Mutations in a nanobody against an Adlercreutzia response regulator

The target is a response regulator transcription factor from Adlercreutzia, possibly a single domain of it.

Target sequence: MKREAERLQLAKSGYADSQLADPEVPQEPDIEALCAKAARTYDLTRREEDVLRLLVEGRTAPQIAEELVVSLNTVKTHVRNLYRKLGINRRADLACCLGS

Starting nanobody, numbered sequentially along the chain: QVQLQESGGGLVQAGGSLRLSCAVSGISSSRNVMYWYRQAPGKQRELVAIINSYGDTKYADSAKGRFTISRDNTKNTVYLQMDNLKPEDTAVYYCNAKRGLNQYWGQGTQVTVSS

Predicted complex (target, then binder):
Amino acid sequence: MKREAERLQLAKSGYADSQLADPEVPQEPDIEALCAKAARTYDLTRREEDVLRLLVEGRTAPQIAEELVVSLNTVKTHVRNLYRKLGINRRADLACCLGS
Amino acid sequence: QVQLQESGGGLVQAGGSLRLSCAVSGISSSRNVMYWYRQAPGKQRELVAIINSYGDTKYADSAKGRFTISRDNTKNTVYLQMDNLKPEDTAVYYCNAKRGLNQYWGQGTQVTVSS
């Protein structure tokens, strides 16, 4: 499908309009591609790139430790090194680094 | 289109050895945590072994000292070497990967250990 709620709203207006040929825009960013680009740009290790992906997907450090089956201290070390390479201090700043 | 396909099961006499393989496609076995599970008839599926992306391994008590999980990164394949097999090791063995909210399972391979 599929048409999301916006497309369903257009169907509710009563008639299909052949002029609805909009540009194909991905509904969700390719997080793996964005993280791979960041890894090349900021010289991240594979482990730092994997942690970056999980952070962008909304995981906390304990959740990352559980998902990767590593210690919480290992995750915290990767996060510290990742932030140092990105030049940021906090998670809220990640979008700046991925948006460029 | 992540696929996990187990092979290498079969019938073996007690004390024997088998090596199970899990061919992985669609994801990297070296960048994800990989698991072996088994399920004997009438029993719940139980964890056997784990290998994380760092190469660290963990084993269920029933497997320690007899089973070894490993992987070949060039073939994107995970292995379970099973030595000194016992009749109680008889089960269907499953390869499993977890990534994000998704879990991926192979179809399983039967291991039967006769006395």
């Amino acid at each position: 499908m599929k048409r999301e709620a916006e497309r369903l709203q257009l169907a509710k207006s009563g008639y299909a309009d052949s002029q609805l040929a909009d540009p194909e825009v991905p509904q969700e960013p390719d997080i793996e591609a964005l993280c791979a680009k960041a890894a090349r740009t900021y010289d991240l290790t594979r482990r730092e790139e994997d942690v970056l992906r999980l952070l962008v997907e909304g995981r906390t450090a304990p959740q990352i430790a559980e998902e990767l089956v590593v210690s919480l201290n290992t995750v915290k070390t990767h996060v510290r090194n990742l932030y140092r390479k990105l030049g940021i201090n906090r998670r809220a700043d990640l979008a700046c680094c991925l948006g460029s | 289109q992540v696929q996990l396909q187990e092979s290498g099961g079969g019938l073996v006499q007690a004390g024997g050895s088998l090596r199970l393989s899990c061919a992985v496609s669609g994801i990297s076995s070296s960048r994800n945590v990989m698991y072996w599970y088994r399920q004997a008839p009438g029993k719940q599926r139980e964890l056997v072994a784990i290998i994380n992306s760092y190469g660290d391994t963990k084993y269920a008590d029933s497997a320690k000292g007899r089973f070894t999980i490993s992987r070949d990164n060039t073939k994107n394949t995970v292995y379970l070497q099973m030595d000194n097999l016992k009749p109680e090791d008889t089960a269907v063995y499953y390869c499993n990967a977890k990534r994000g909210l998704n879990q991926y399972w192979g179809q399983g391979t039967q291991v039967t250990v006769s006395s």

Every structure and binding outcome here is computed, and none has been measured.

1. With Tyr54Ala and Gly100Glu together, the nanobody is predicted to bind more weakly than the baseline, the best design so far. In CDR2, Tyr54 rests against target Arg47, Val70, Thr74 and His78 and hydrogen-bonds to His78. In CDR3, the Gly100 backbone hydrogen-bonds to target Glu67. Alanine removes the ring and glutamate may repel Glu67, but the variant has no reliable pose and either mutation could be responsible.

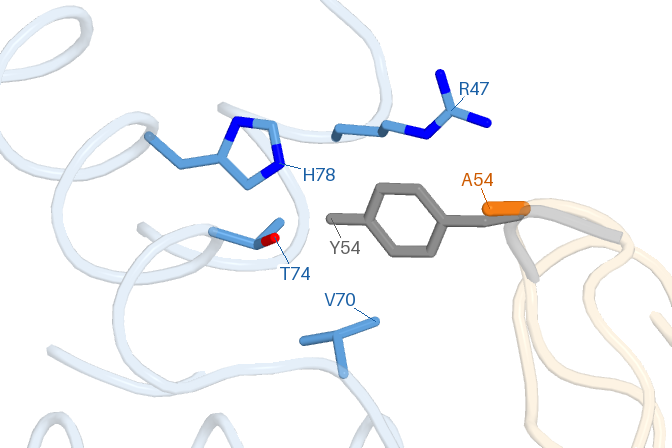
Tyr54Ala beside target Arg47, Val70, Thr74 and His78, with the old side chain gray, the new one orange and target residues blue. Throughout, dashed lines are the polar contacts of just the one model drawn; the description keeps to bonds found in a majority of the models.

2. Arg31Lys with Asn52Val also gives weaker predicted binding. Arg31 in CDR1 forms salt bridges with target Glu49 and Asp50, while Asn52 in CDR2 hydrogen-bonds to the backbone of target Val69. Lysine keeps the charge, whereas valine's side chain cannot hydrogen-bond. No dependable pose emerges, and the two effects cannot be separated.

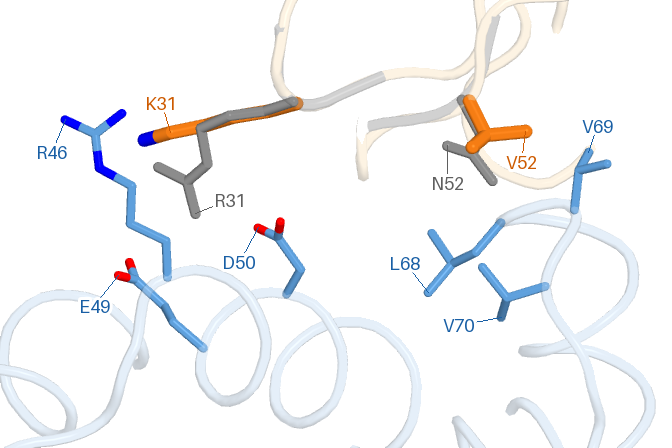
Arg31Lys and Asn52Val near target Glu49, Asp50, Leu68 and Val69.

3. Tyr54Ser is predicted to bind more weakly, and its placement is uncertain. Serine keeps a hydroxyl but is probably too short to cover target Val70 and His78 as the ring does.

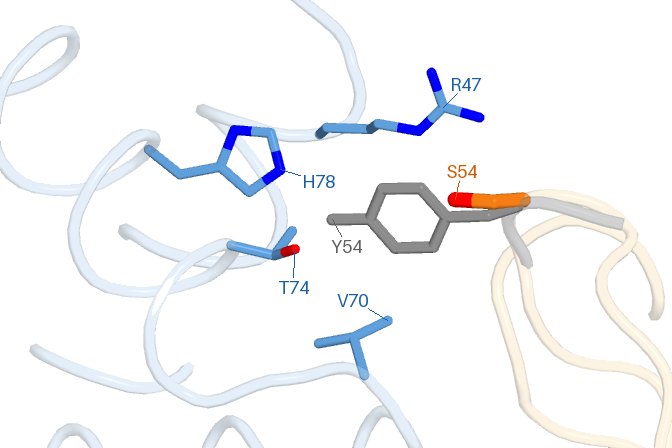
Tyr54Ser with target Arg47, Val70, Thr74 and His78.

4. Tyr54Glu likewise weakens predicted binding and leaves the pose unresolved. Glutamate could in principle pair with target Arg47, but the result suggests that a charge cannot replace aromatic packing here.

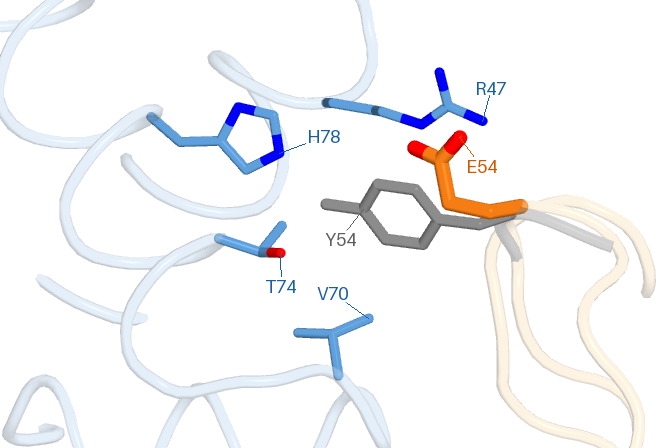
Tyr54Glu with target Arg47, Val70, Thr74 and His78.

5. The Arg31Tyr variant is expected to bind more weakly. Tyrosine cannot form the salt bridges to target Glu49 and Asp50, and its ring may fit poorly there. Without a trustworthy pose, lost charge and changed shape cannot be told apart.

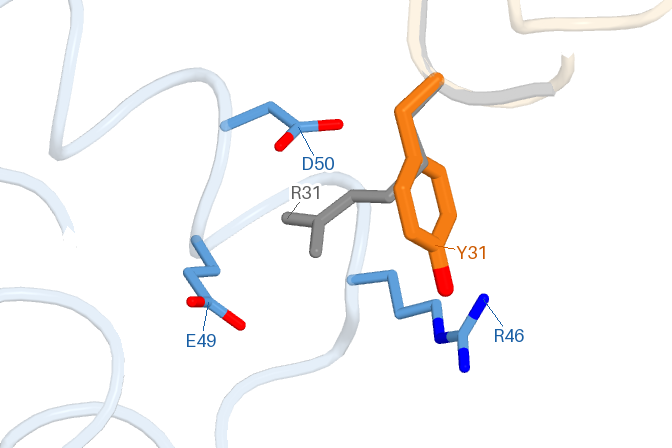
Arg31Tyr near target Arg46, Glu49 and Asp50.

6. Tyr54Trp is predicted to bind more tightly and becomes the baseline. The pose shifts, and tryptophan keeps the packing on target Arg47, Val70 and His78 while reaching Val51 and Leu68. It gives up the Thr74 contact and the hydrogen bond to His78, but hydrogen-bonds to Asp50 and, through the backbone, to Arg47. The larger ring system probably fills this partly hydrophobic patch better while still offering a polar NH.

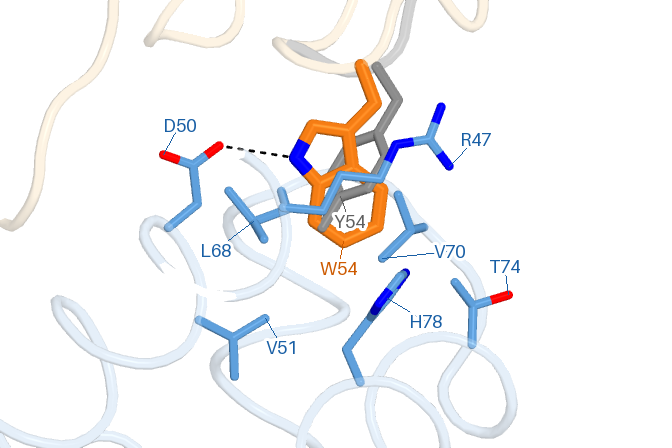
Tyr54Trp among target Arg47, Asp50, Val51, Leu68, Val70 and His78.

7. For Asn52Trp, predicted binding is much weaker, with no settled pose. In the baseline, Asn52 hydrogen-bonds to the backbone of target Leu68 and Val69. Such a close approach to a loop likely suits a small amide and leaves little room for tryptophan.

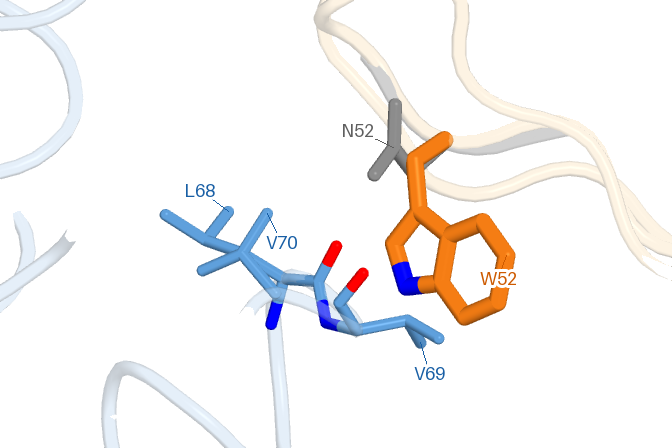
Asn52Trp beside target Leu68, Val69 and Val70.

8. Ser53Tyr tightens predicted binding and is carried forward. The CDR2 serine only grazes target Asp50 and Leu68, whereas tyrosine lies against both and hydrogen-bonds to Glu67, apparently filling unused space. Elsewhere, nanobody Arg99 gains a salt bridge to target Glu57. The gain comes despite nanobody Val33 and Asn52 losing their packing and hydrogen bond to target Val69, and Trp54 losing its backbone bond to Arg47.

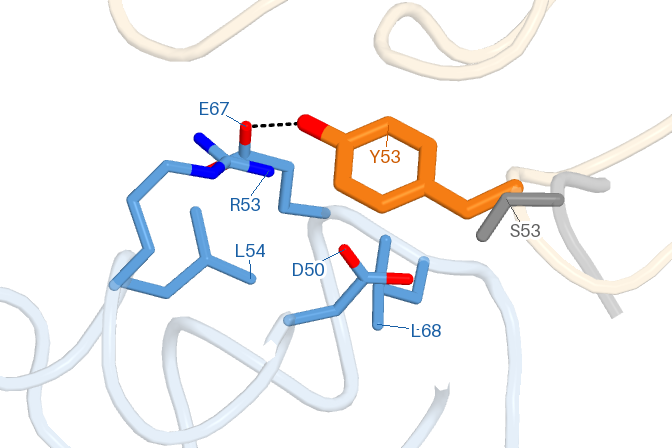
Ser53Tyr with target Asp50, Arg53, Leu54, Glu67 and Leu68.

9. Tyr53Arg is predicted to bind far more weakly, and the variant cannot be placed reliably. Target Asp50 and Glu67 might seem to invite a positive charge. However, arginine gives up the ring that packs on Leu68 and may be repelled by the target's own Arg53.

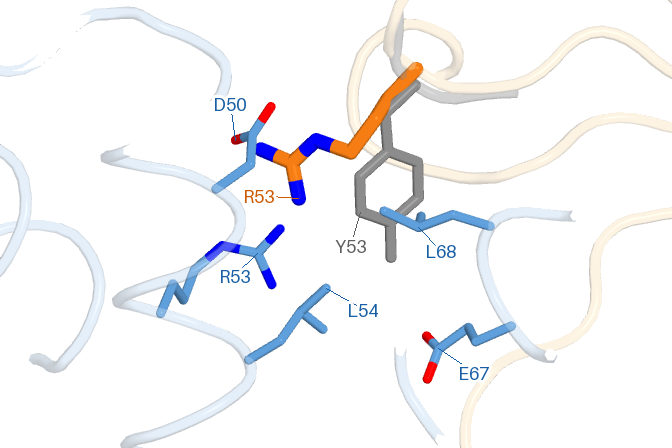
Tyr53Arg with target Asp50, Arg53, Leu54, Glu67 and Leu68.

10. Combining Arg31Tyr and Trp54Tyr gives much weaker predicted binding and no clear pose. The first removes salt bridges that now run to target Glu32 and Asp50. The second shrinks the ring that reaches target Val51 and Leu68. Tyrosine is the poorer choice at each position in earlier single comparisons, so both may contribute.

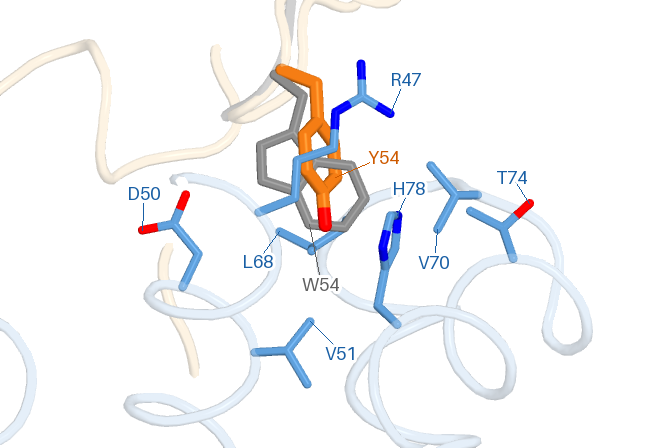
Trp54Tyr among target Arg47, Asp50, Val51, Leu68, Val70 and His78.

11. Arg99Thr leaves predicted binding about the same, and the baseline keeps arginine. This CDR3 residue forms salt bridges with target Glu32 and Glu57 but also sits near target Arg53 and Arg59. Threonine drops both the attraction and the repulsion and hydrogen-bonds to target Glu67. Nanobody Tyr53 also loses its packing on target Asp50, and Trp54 its packing on Val70. The gains and losses appear to cancel.

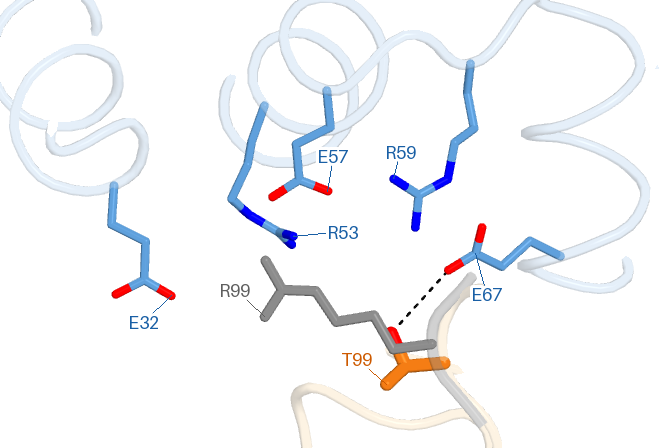
Arg99Thr near target Glu32, Arg53, Glu57, Arg59 and Glu67.

12. With Asp56Thr, the nanobody is predicted to bind much more weakly, and its pose becomes uncertain. Asp56 in CDR2 only brushes target Arg47 and Val70, so its contacts do not explain so large a drop. Threonine's branched side chain may disturb the shape of the loop.

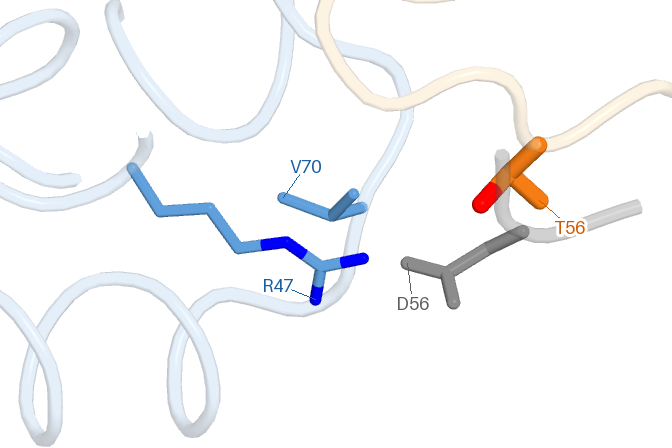
Asp56Thr beside target Arg47 and Val70.

13. Arg31Ser makes little difference to predicted binding and is not adopted. Arginine pairs with target Glu32 and Asp50 but lies close to target Arg46 and Arg53, while serine makes no lasting contact. Repulsion may offset the salt bridges. Since the charge is dispensable here, the earlier Arg31Tyr result may reflect the ring's bulk, although that baseline differs.

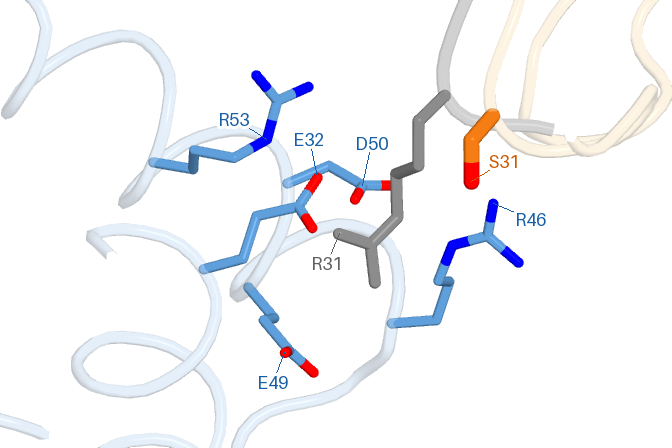
Arg31Ser near target Glu32, Arg46, Glu49, Asp50 and Arg53.

14. Ile50Glu with Asn52Phe sharply weakens predicted binding and yields no convincing pose. Ile50 in CDR2 packs against target Val69, where glutamate would set a charge against a hydrophobic side chain. Phenylalanine cannot keep the hydrogen bond from Asn52 to the backbone of target Leu68. Either mutation could account for the drop.

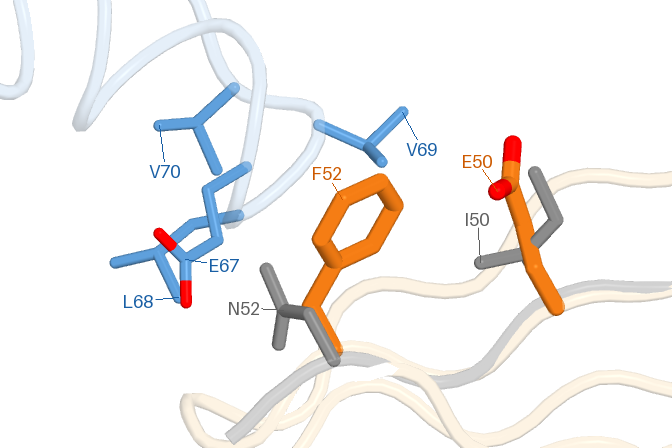
Ile50Glu and Asn52Phe beside target Glu67, Leu68, Val69 and Val70.

15. Ser30Asp with Asp56Asn is predicted to bind more tightly, and both mutations enter the baseline. Position 30 in CDR1 makes no persistent target contact before or after. Asn56, unlike the aspartate, hydrogen-bonds to the backbone of target Leu68 and packs on Val69. As the pose shifts, nanobody Val33 moves from target Leu68 to Glu67, and Ile50 leaves Val69. Nanobody Asn52 gains a hydrogen bond to the Glu67 backbone, and Tyr53 gains one to target Arg53, which Arg31 no longer approaches. Asparagine keeps aspartate's shape and adds a hydrogen-bond donor, which plausibly helps, but neither mutation is tested alone.

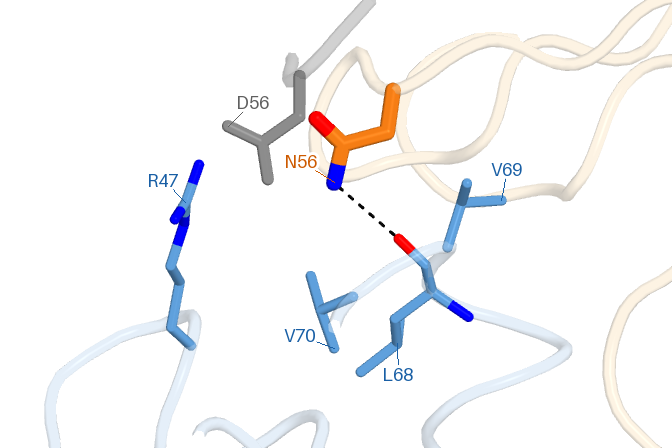
Asp56Asn with target Arg47, Leu68, Val69 and Val70.

16. The pair Arg31Glu and Trp54Asp is predicted to bind far more weakly, with no reliable pose. Arg31 now has only a like-charge neighbor in target Arg46, so reversing its charge could help in principle. Aspartate at 54, however, removes the ring packed on target Val51, Leu68, Val70 and His78, and may repel Asp50. That is the likelier cause, though it is not isolated.

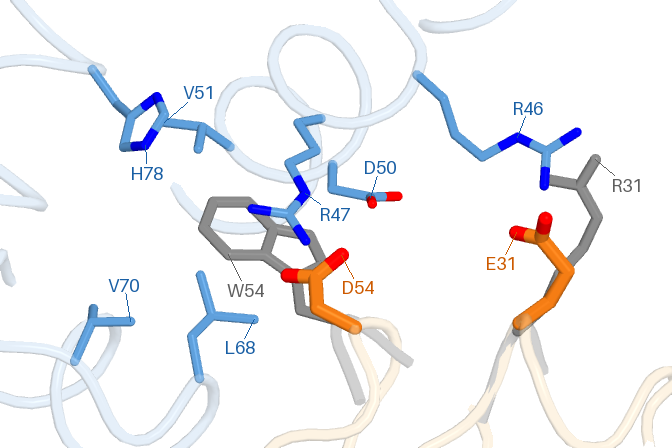
Arg31Glu and Trp54Asp with target Arg46, Arg47, Asp50, Val51, Leu68 and His78.

The best design overall is variant 15, which carries Ser30Asp, Ser53Tyr, Tyr54Trp and Asp56Asn. It is predicted to bind much more tightly than the starting nanobody, and its interface is modelled with confidence.

Final sequence: QVQLQESGGGLVQAGGSLRLSCAVSGISSDRNVMYWYRQAPGKQRELVAIINYWGNTKYADSAKGRFTISRDNTKNTVYLQMDNLKPEDTAVYYCNAKRGLNQYWGQGTQVTVSS

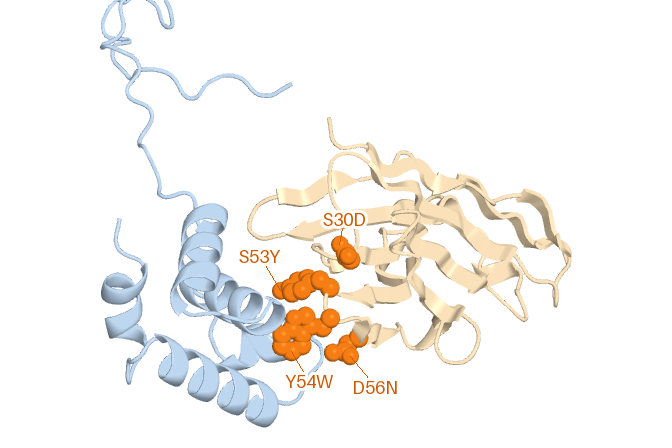
The whole final complex, with the target pale blue, the nanobody pale orange and side chains that differ from the start as orange spheres.

Against this target, the predictions favor an interface carried by CDR2. Nanobody position 54 does best with tryptophan, which covers target Arg47, Val51, Leu68, Val70 and His78 and hydrogen-bonds to Asp50. Position 53 favors tyrosine, whose ring packs on target Asp50, Glu67 and Leu68 while it hydrogen-bonds to Arg53 and Glu67. Asparagines at 52 and 56 suit the target backbone at Glu67 and Leu68, although the evidence for Asn56 comes from a paired mutation.

The nanobody's arginines at 31 and 99 appear to matter less, probably because the target surface there mixes positive and negative charges. Serine at 31 and threonine at 99 are each tolerated. The predictions argue against small or acidic residues at 54, arginine at 53, bulky rings at 52, threonine at 56 and tyrosine at 31.